# Designing a minibinder for a Crp/Fnr family regulator

The target is a Crp/Fnr family transcriptional regulator from Robiginitomaculum sp.

Target sequence: MHNADFSSLPGPLAELLAKQGRVMEVEANTSLFQMGDACQSFVMMLSGKVRVQQLSEAGRELVLYRITTGQSCVITTACLLSSEPYPVEAVSEERTRIALLPQRDFDAAFASNAEFRASVFATYGQRMAQMMGLLAELAFEPLDRRLARHLLRHADGQGRLEITQDRLAAELGSAREAVNRKLNVWQRQKWVKLARGQVIVLDRGRLHKLAELVS

Starting binder sequence: MKEFIYEILEYMEEFFVLAMYNKKFRKKALEKIEKILEENKEDDGIVAKILRLLYKLMKKFSKALDKYEEEKQ

Backbone model:
Amino acid sequence: MHNADFSSLPGPLAELLAKQGRVMEVEANTSLFQMGDACQSFVMMLSGKVRVQQLSEAGRELVLYRITTGQSCVITTACLLSSEPYPVEAVSEERTRIALLPQRDFDAAFASNAEFRASVFATYGQRMAQMMGLLAELAFEPLDRRLARHLLRHADGQGRLEITQDRLAAELGSAREAVNRKLNVWQRQKWVKLARGQVIVLDRGRLHKLAELVS
Amino acid sequence: MKEFIYEILEYMEEFFVLAMYNKKFRKKALEKIEKILEENKEDDGIVAKILRLLYKLMKKFSKALDKYEEEKQ
């Protein structure tokens, strides 16, 4: 394995991957798996960033979570354990390195190594809790609050956020049209400025008030 | 609409809090969630779709725990 750095991983997992895993490197915006693909390897992040997302019938994307260095993919783990195809897709957001462990080696480690098994279950629980939190936000928080909070959280010191409206809608679990309508209204109010692939926050105080709304 | 989502989230929380220790609780929680999802199968909103995804993942997790418990001595 070239340049593999397993130091960010739990010791037993690092040892297993060093002996039996392989490393794959992908460029940004590479599809790692799509809905319906067969799942044949345990996946562990060595470097980079991957977003895991669901595509709705209307073609809308919803980002469920991201995985980075030292994290495994809970969806891949679930599919390995059940021998079922992927129910979501994953896309790299930057140059990304992953360690792969074939299913038979995963199954053997899962059966025989209590520390590995405990780690798999703990990771699964944490990721499910994240998705339940996202679900509660979608169900009970209005779009205005979620959009304002996202802009405030991610805009830089000059108020800029490099993001398309499609990507922003996917982050918020909303239709692109709804996000577009909100942003256009906010632009008329001079709370934001819209440019190609960019949102610029002009009035942080106003957005902060929206982010505090409860309805 | 909110009522069935809230009810499912409570059963999902119960699943992860208690289910690691008891196969019966895992199965009971999944059965309750499944019933609520079937009663609301006409709801095709994004929240309902995520609930169905989470339910599917919980079923896979439960099968994995069952297998582990059967092999434990």

Every structure and binding outcome here comes from computation rather than experiment.

## The middle of helix 3 and its surroundings

What happens when the starting binder takes Met20Leu and Leu54Phe?

Result: Predicted affinity is lower, and the swaps are dropped. Originally, loop residue Met20 touches target Phe121, while Leu54 in helix 3 nestles among target Met128, Met131 and Met132. The new design cannot be placed reliably. A rigid ring may crowd the methionines, but either swap could be responsible.

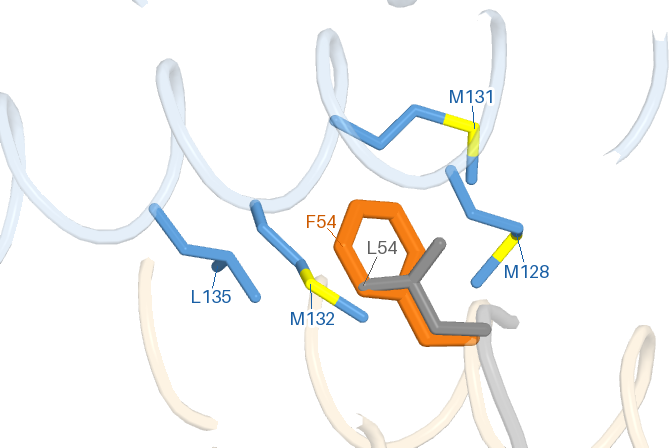
Leu54Phe beside target Met128, Met131, Met132 and Leu135, with the old side chain gray, the new one orange and the target blue. Each close-up shows one of several predicted models, with close polar atoms joined by dashes; the text counts only contacts that most of the models share.

How does the binder respond to Leu57Gln alone?

Result: Predicted binding is unchanged, so the starting design stays. Leu57 lies against target Ile75, Met128 and Met131. Glutamine trades the methionines for Ala78, keeping Ile75 and a backbone hydrogen bond to Tyr124. The position appears to accept a polar side chain in this setting.

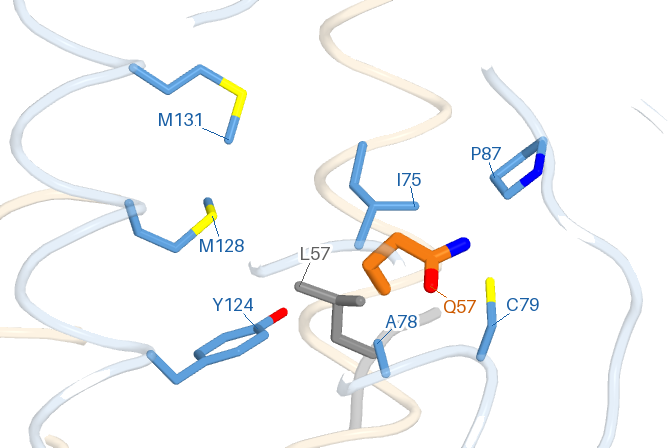
Leu57Gln with target Ile75, Ala78, Tyr124, Met128 and Met131.

What do Lys60Arg and Leu65Phe do together in helix 3?

Result: The pair is predicted to be harmless, but is not kept. Arginine preserves the salt bridge to target Glu84, loses Ala78 and hydrogen-bonds to the backbone of Pro85. Phe65 meets target Phe121 as leucine did. Both swaps conserve the original chemistry, which may explain the even outcome.

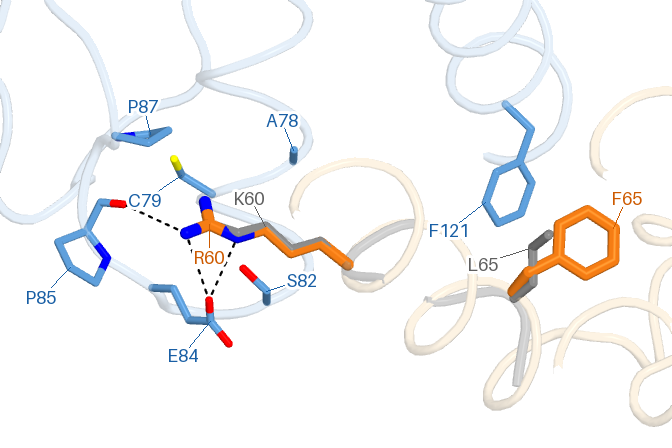
Lys60Arg and Leu65Phe near target Glu84, Pro85 and Phe121.

Does Ile50Leu, a change of shape alone, matter?

Result: Predicted affinity increases greatly, making this the best design so far. Ile50 touches target Leu62 and Leu135, and leucine adds Leu134. Nearby, binder Lys49 gains a backbone hydrogen bond to target Gln54, and binder Leu54 reaches Leu135. Moving the side chain's branch point outward probably fits this leucine-lined pocket better.

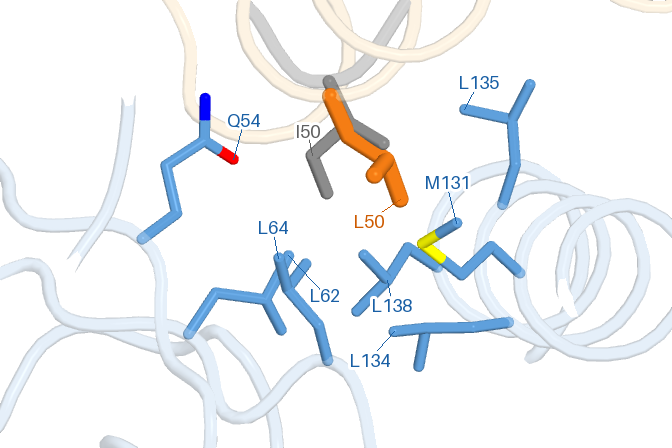
Ile50Leu among target Leu62, Leu134 and Leu135.

With Leu50 in place, what comes of Ile46Arg plus Leu57Gln?

Result: Predicted binding is sharply reduced, and neither swap is retained. Arg46 still touches target Leu62, but Gln57 stops packing against Ile75, Tyr124 and Met128, keeping only its backbone hydrogen bond. The Lys49 hydrogen bond and Leu50's contact with target Leu134 also vanish. Since Gln57 was tolerated earlier, the cause may be arginine's charge beside a hydrophobic residue, the changed background, or both.

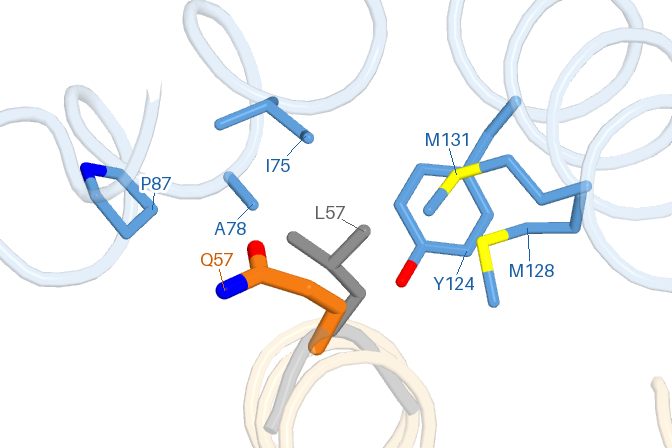
Leu57Gln near target Ile75, Tyr124 and Met128.

## The flanks of the hydrophobic core

How do Lys2Met in helix 1 and Phe61Glu in helix 3 fare?

Result: Predicted affinity is much lower, so both are discarded. Position 2 still touches target Phe140, and position 61 still touches Phe121 and Tyr124, so the contacts alone give no explanation. Placing a carboxylate against aromatic rings, at the expense of its hydration, is a plausible cause.

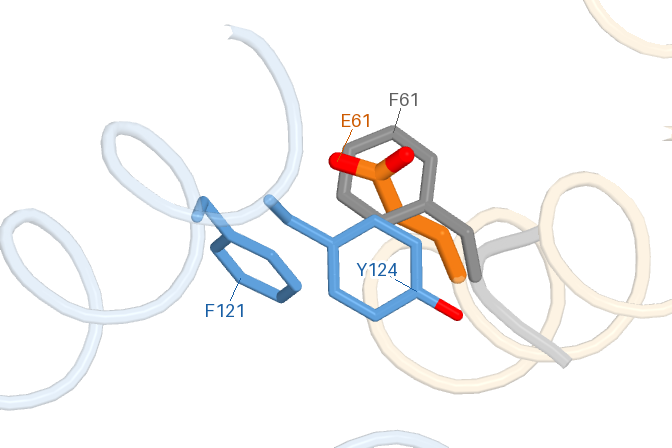
Phe61Glu beside target Phe121 and Tyr124.

What follows from Ile46Val and Leu65Glu, toward opposite ends of helix 3?

Result: The combination is predicted to be very harmful and is set aside. The binder shifts, with Val46 meeting target Gln54 instead of Leu62, and Leu50 also losing Leu62. Glu65 leaves target Phe121 for a salt bridge with Arg117. That charge pair apparently cannot make up for the disturbed packing.

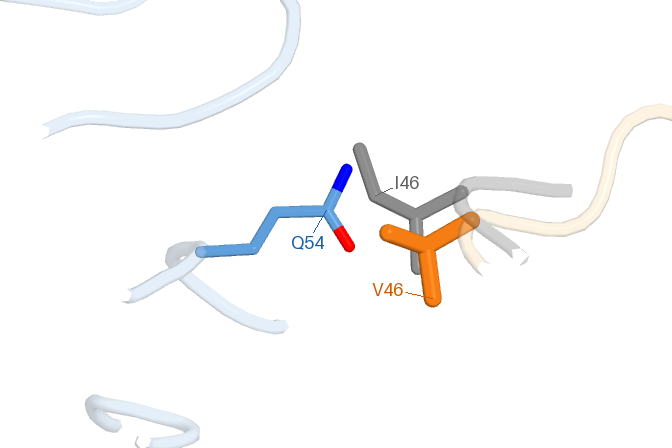
Ile46Val near target Gln54, with the old binder laid onto the new pose.

What is the effect of Leu50Phe with Leu57Val?

Result: Predicted affinity decreases steeply, and both leucines stay. Leu50 sits against target Leu62, Leu134 and Leu135, and Leu57 against Ile75, Tyr124 and Met128. After the swaps, no dependable binding arrangement emerges. Phenylalanine may overfill its pocket, while valine is shorter and less suited to a helix, but their effects cannot be separated.

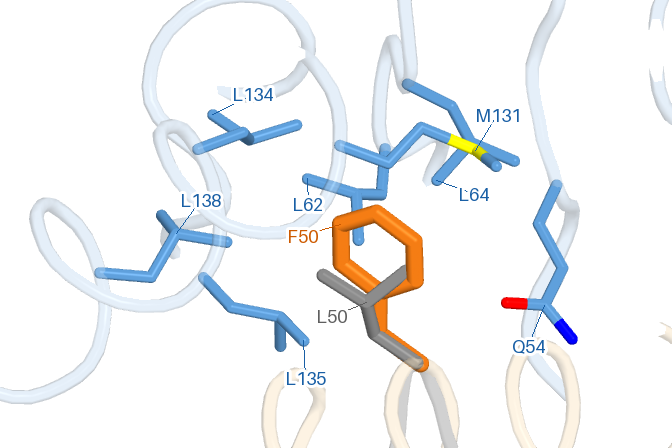
Leu50Phe among target Leu62, Leu134 and Leu135.

## Around target Phe121 and Arg117

Does Tyr21Gly, in a binder loop, make a difference?

Result: Predicted binding is essentially unchanged, and Tyr21 stays. Neither residue touches the target consistently, which probably explains the tolerance. Elsewhere, binder Leu9 loses target Met132 and binder Tyr68 loses its hydrogen bond to target Arg117, without evident cost.

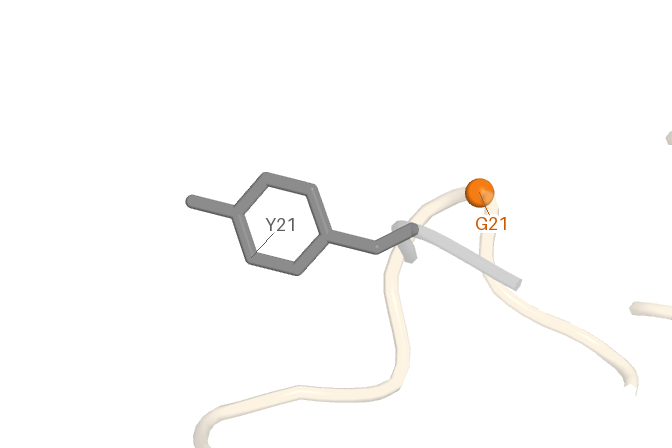
Tyr21Gly, with no target residue close enough to draw.

What if Phe16Tyr adds a hydroxyl and Tyr68Phe removes one?

Result: Predicted binding is reduced, so the pair is dropped. In helix 1, Phe16 covers target Gly125, Met128 and Met132, whereas tyrosine keeps only Gly125. Phe68 still rests against target Arg117 but cannot hydrogen-bond to it. The previous design lost that bond harmlessly, which makes the missing methionine contacts the likelier cause.

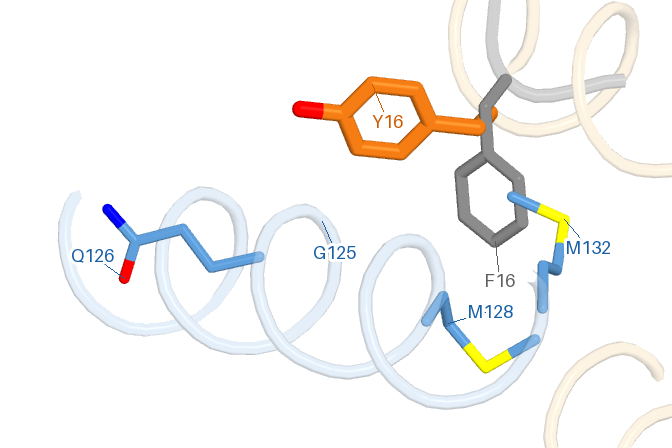
Phe16Tyr near target Gly125, Met128 and Met132.

How does Leu65Asn fare by itself?

Result: Predicted affinity is far lower, and Leu65 is kept. Leucine leans on target Phe121, while the asparagine design has no reliable placement. This lone swap suggests that position 65 needs a hydrophobic side chain, though asparagine may also weaken the helix.

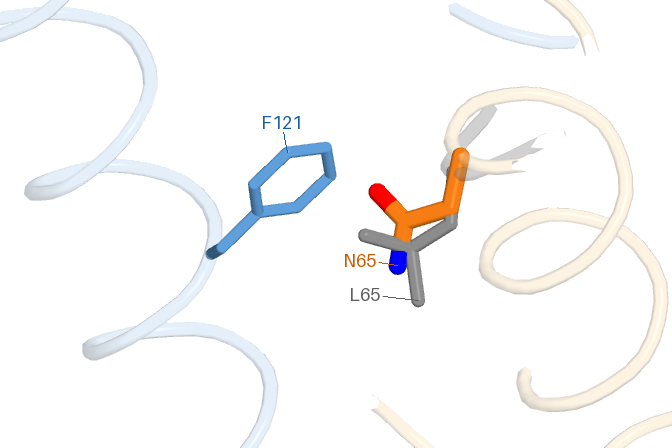
Leu65Asn beside target Phe121, with the variant laid onto the earlier design's pose.

What do Phe61Leu and the loop swap Glu69Ile bring?

Result: Predicted binding is improved, and both enter the best design so far. Leu61 retains target Phe121 and Tyr124, while position 69 has no lasting contact before or after. Binder Tyr68 gives up its hydrogen bond to target Arg117 and gains Phe110 and Ala111. A smaller residue at 61 may let the helix end settle, but neither swap is tested alone.

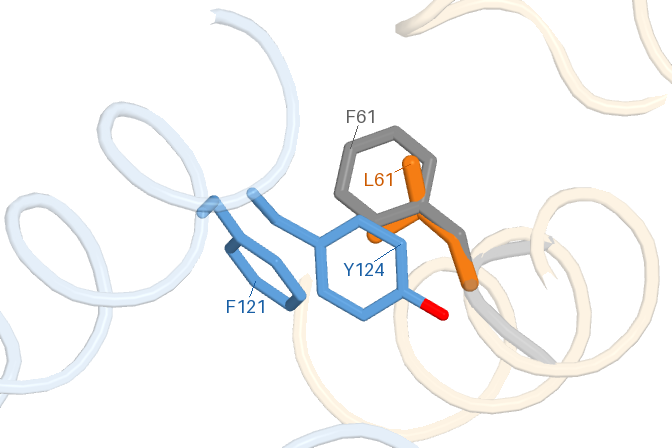
Phe61Leu beside target Phe121 and Tyr124.

On this new background, what happens with Phe16Leu and Tyr68Trp?

Result: These swaps are predicted to be harmless, though neither is adopted. Leu16 keeps target Met128 but loses Gly125 and Met132. Trp68 meets the same target residues as tyrosine: Phe110, Ala111 and Arg117. Both positions stay largely hydrophobic, which may suffice, although a gain at one could mask a loss at the other.

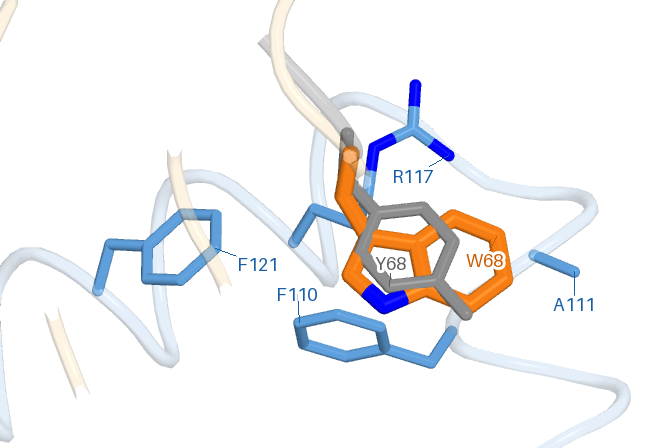
Tyr68Trp with target Phe110, Ala111 and Arg117.

## Helix 1 and its partners in helix 3

Where do Lys2Tyr and Leu65Glu lead?

Result: Predicted affinity decreases greatly, and the pair is rejected. Tyr2 keeps the contact with target Phe140. Glu65 remains against target Phe121, and binder Tyr68 loses Ala111. Every design with a polar residue at 65 has fared much worse, so glutamate is the stronger suspect.

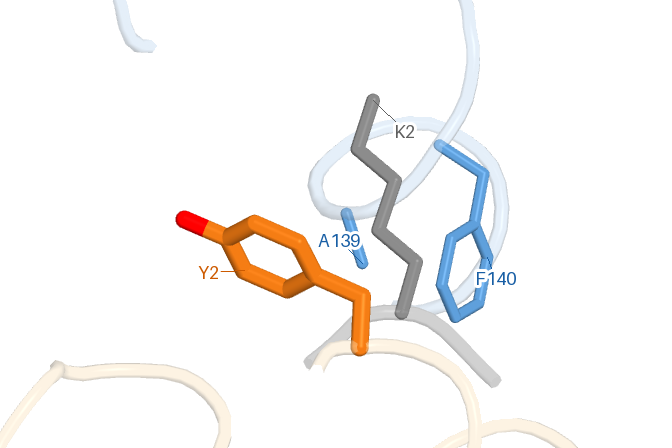
Lys2Tyr near target Ala139 and Phe140, with the old binder laid onto the new pose.

What does shortening two side chains, through Ile5Val and Leu51Ala, do?

Result: The pair is predicted to be helpful and becomes part of the best design so far. Val5 keeps target Ala139 and Phe140 and adds Leu135, which Ala51 still touches. Binder Leu53 also gains target Leu64. Less bulk may let both helices sit closer around Leu135, though the credit cannot be divided between the swaps.

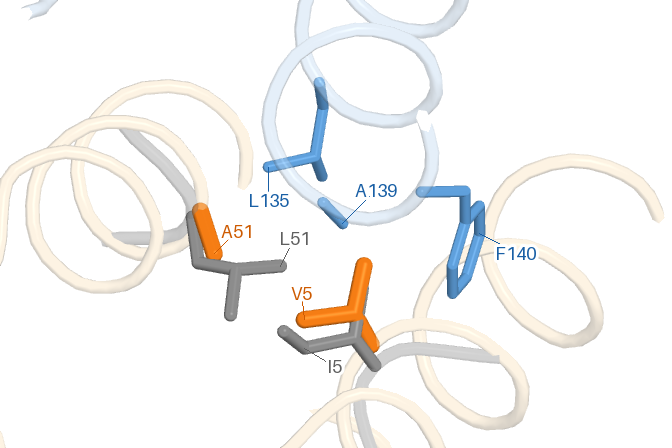
Ile5Val and Leu51Ala near target Leu135, Ala139 and Phe140.

How do Lys2Asn and Leu54Met compare with that design?

Result: Predicted affinity holds steady, so they are not carried forward. Asn2 leaves target Phe140 to hydrogen-bond with the backbone of Ala139. Met54 keeps all of leucine's partners, target Met128, Met131, Met132 and Leu135, probably because its flexible hydrophobic chain adapts to the same space.

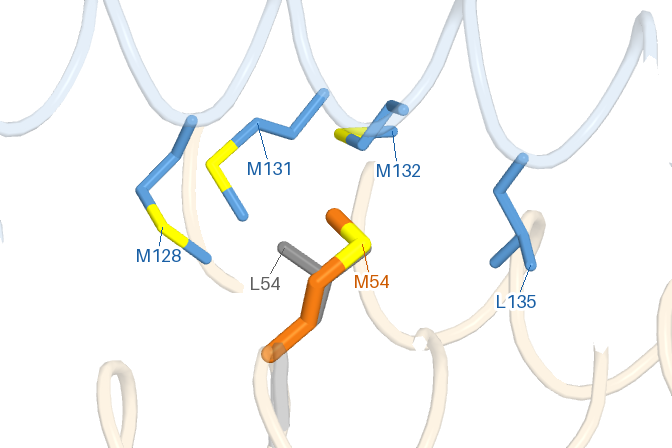
Leu54Met among target Met128, Met131, Met132 and Leu135.

What is the outcome of Phe16His with Tyr68Arg?

Result: Predicted affinity is lower, and neither swap is kept. His16 touches target Gly125 but loses Met128 and Met132, as Tyr16 did. Arg68 loses target Phe110 and Ala111 and brings a positive charge close to Arg117. Lost packing and charge repulsion could both contribute.

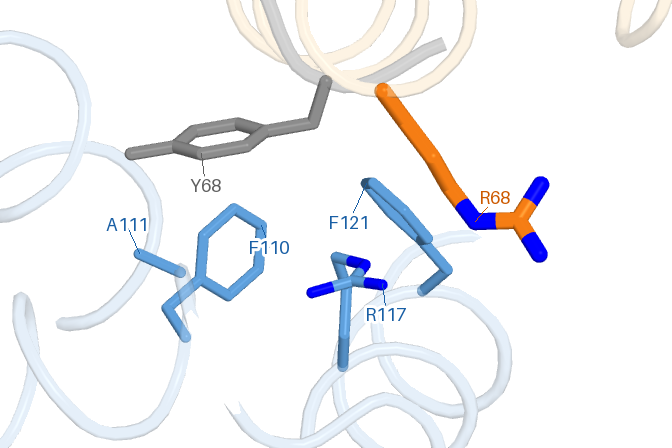
Tyr68Arg near target Phe110, Ala111 and Arg117.

## What the target wants from a binder

The best design overall carries Ile5Val, Ile50Leu, Leu51Ala, Phe61Leu and Glu69Ile. Its interface is modelled with confidence, and its predicted affinity is much higher than the starting binder's.

Final binder sequence: MKEFVYEILEYMEEFFVLAMYNKKFRKKALEKIEKILEENKEDDGIVAKLARLLYKLMKKLSKALDKYIEEKQ

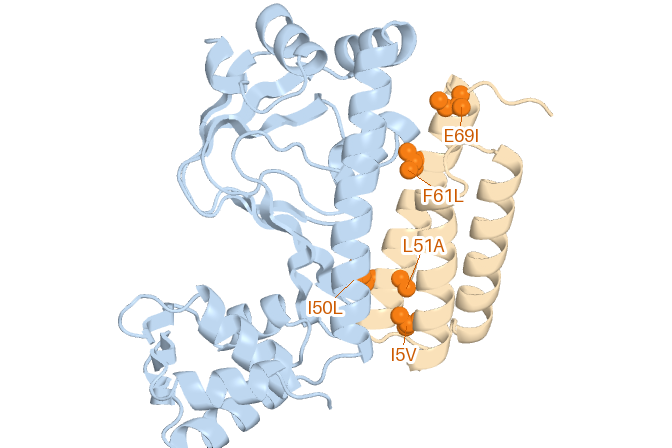
The final complex, with the target pale blue, the binder pale orange and the changed side chains as orange spheres.

The predictions favor a well-fitted hydrophobic stripe along binder helix 3. Leucine at 50, against target Leu62, Leu134 and Leu135, gives the clearest single gain. Position 54 suits leucine or methionine among the target's methionines, with Ile46 and Leu57 completing the stripe on either side. Farther along, target Phe121 favors hydrophobic partners: leucine or phenylalanine at 61 and 65. Tyrosine or tryptophan at 68 covers target Phe110, Ala111 and Arg117, and lysine or arginine at 60 pairs with target Glu84.

In helix 1, the predictions favor phenylalanine or leucine at 16, against target Met128, and the compact pairing of Val5 with helix 3's Ala51 around target Leu135.

The strongest predicted warning is against polar residues at 65. Other choices to avoid, though seen only in paired swaps, are phenylalanine at 50 or 54, glutamate at 61, tyrosine or histidine at 16, and arginine at 46 or 68. Overall, the predictions reward hydrophobic side chains of the right shape more than extra bulk or new polar bonds.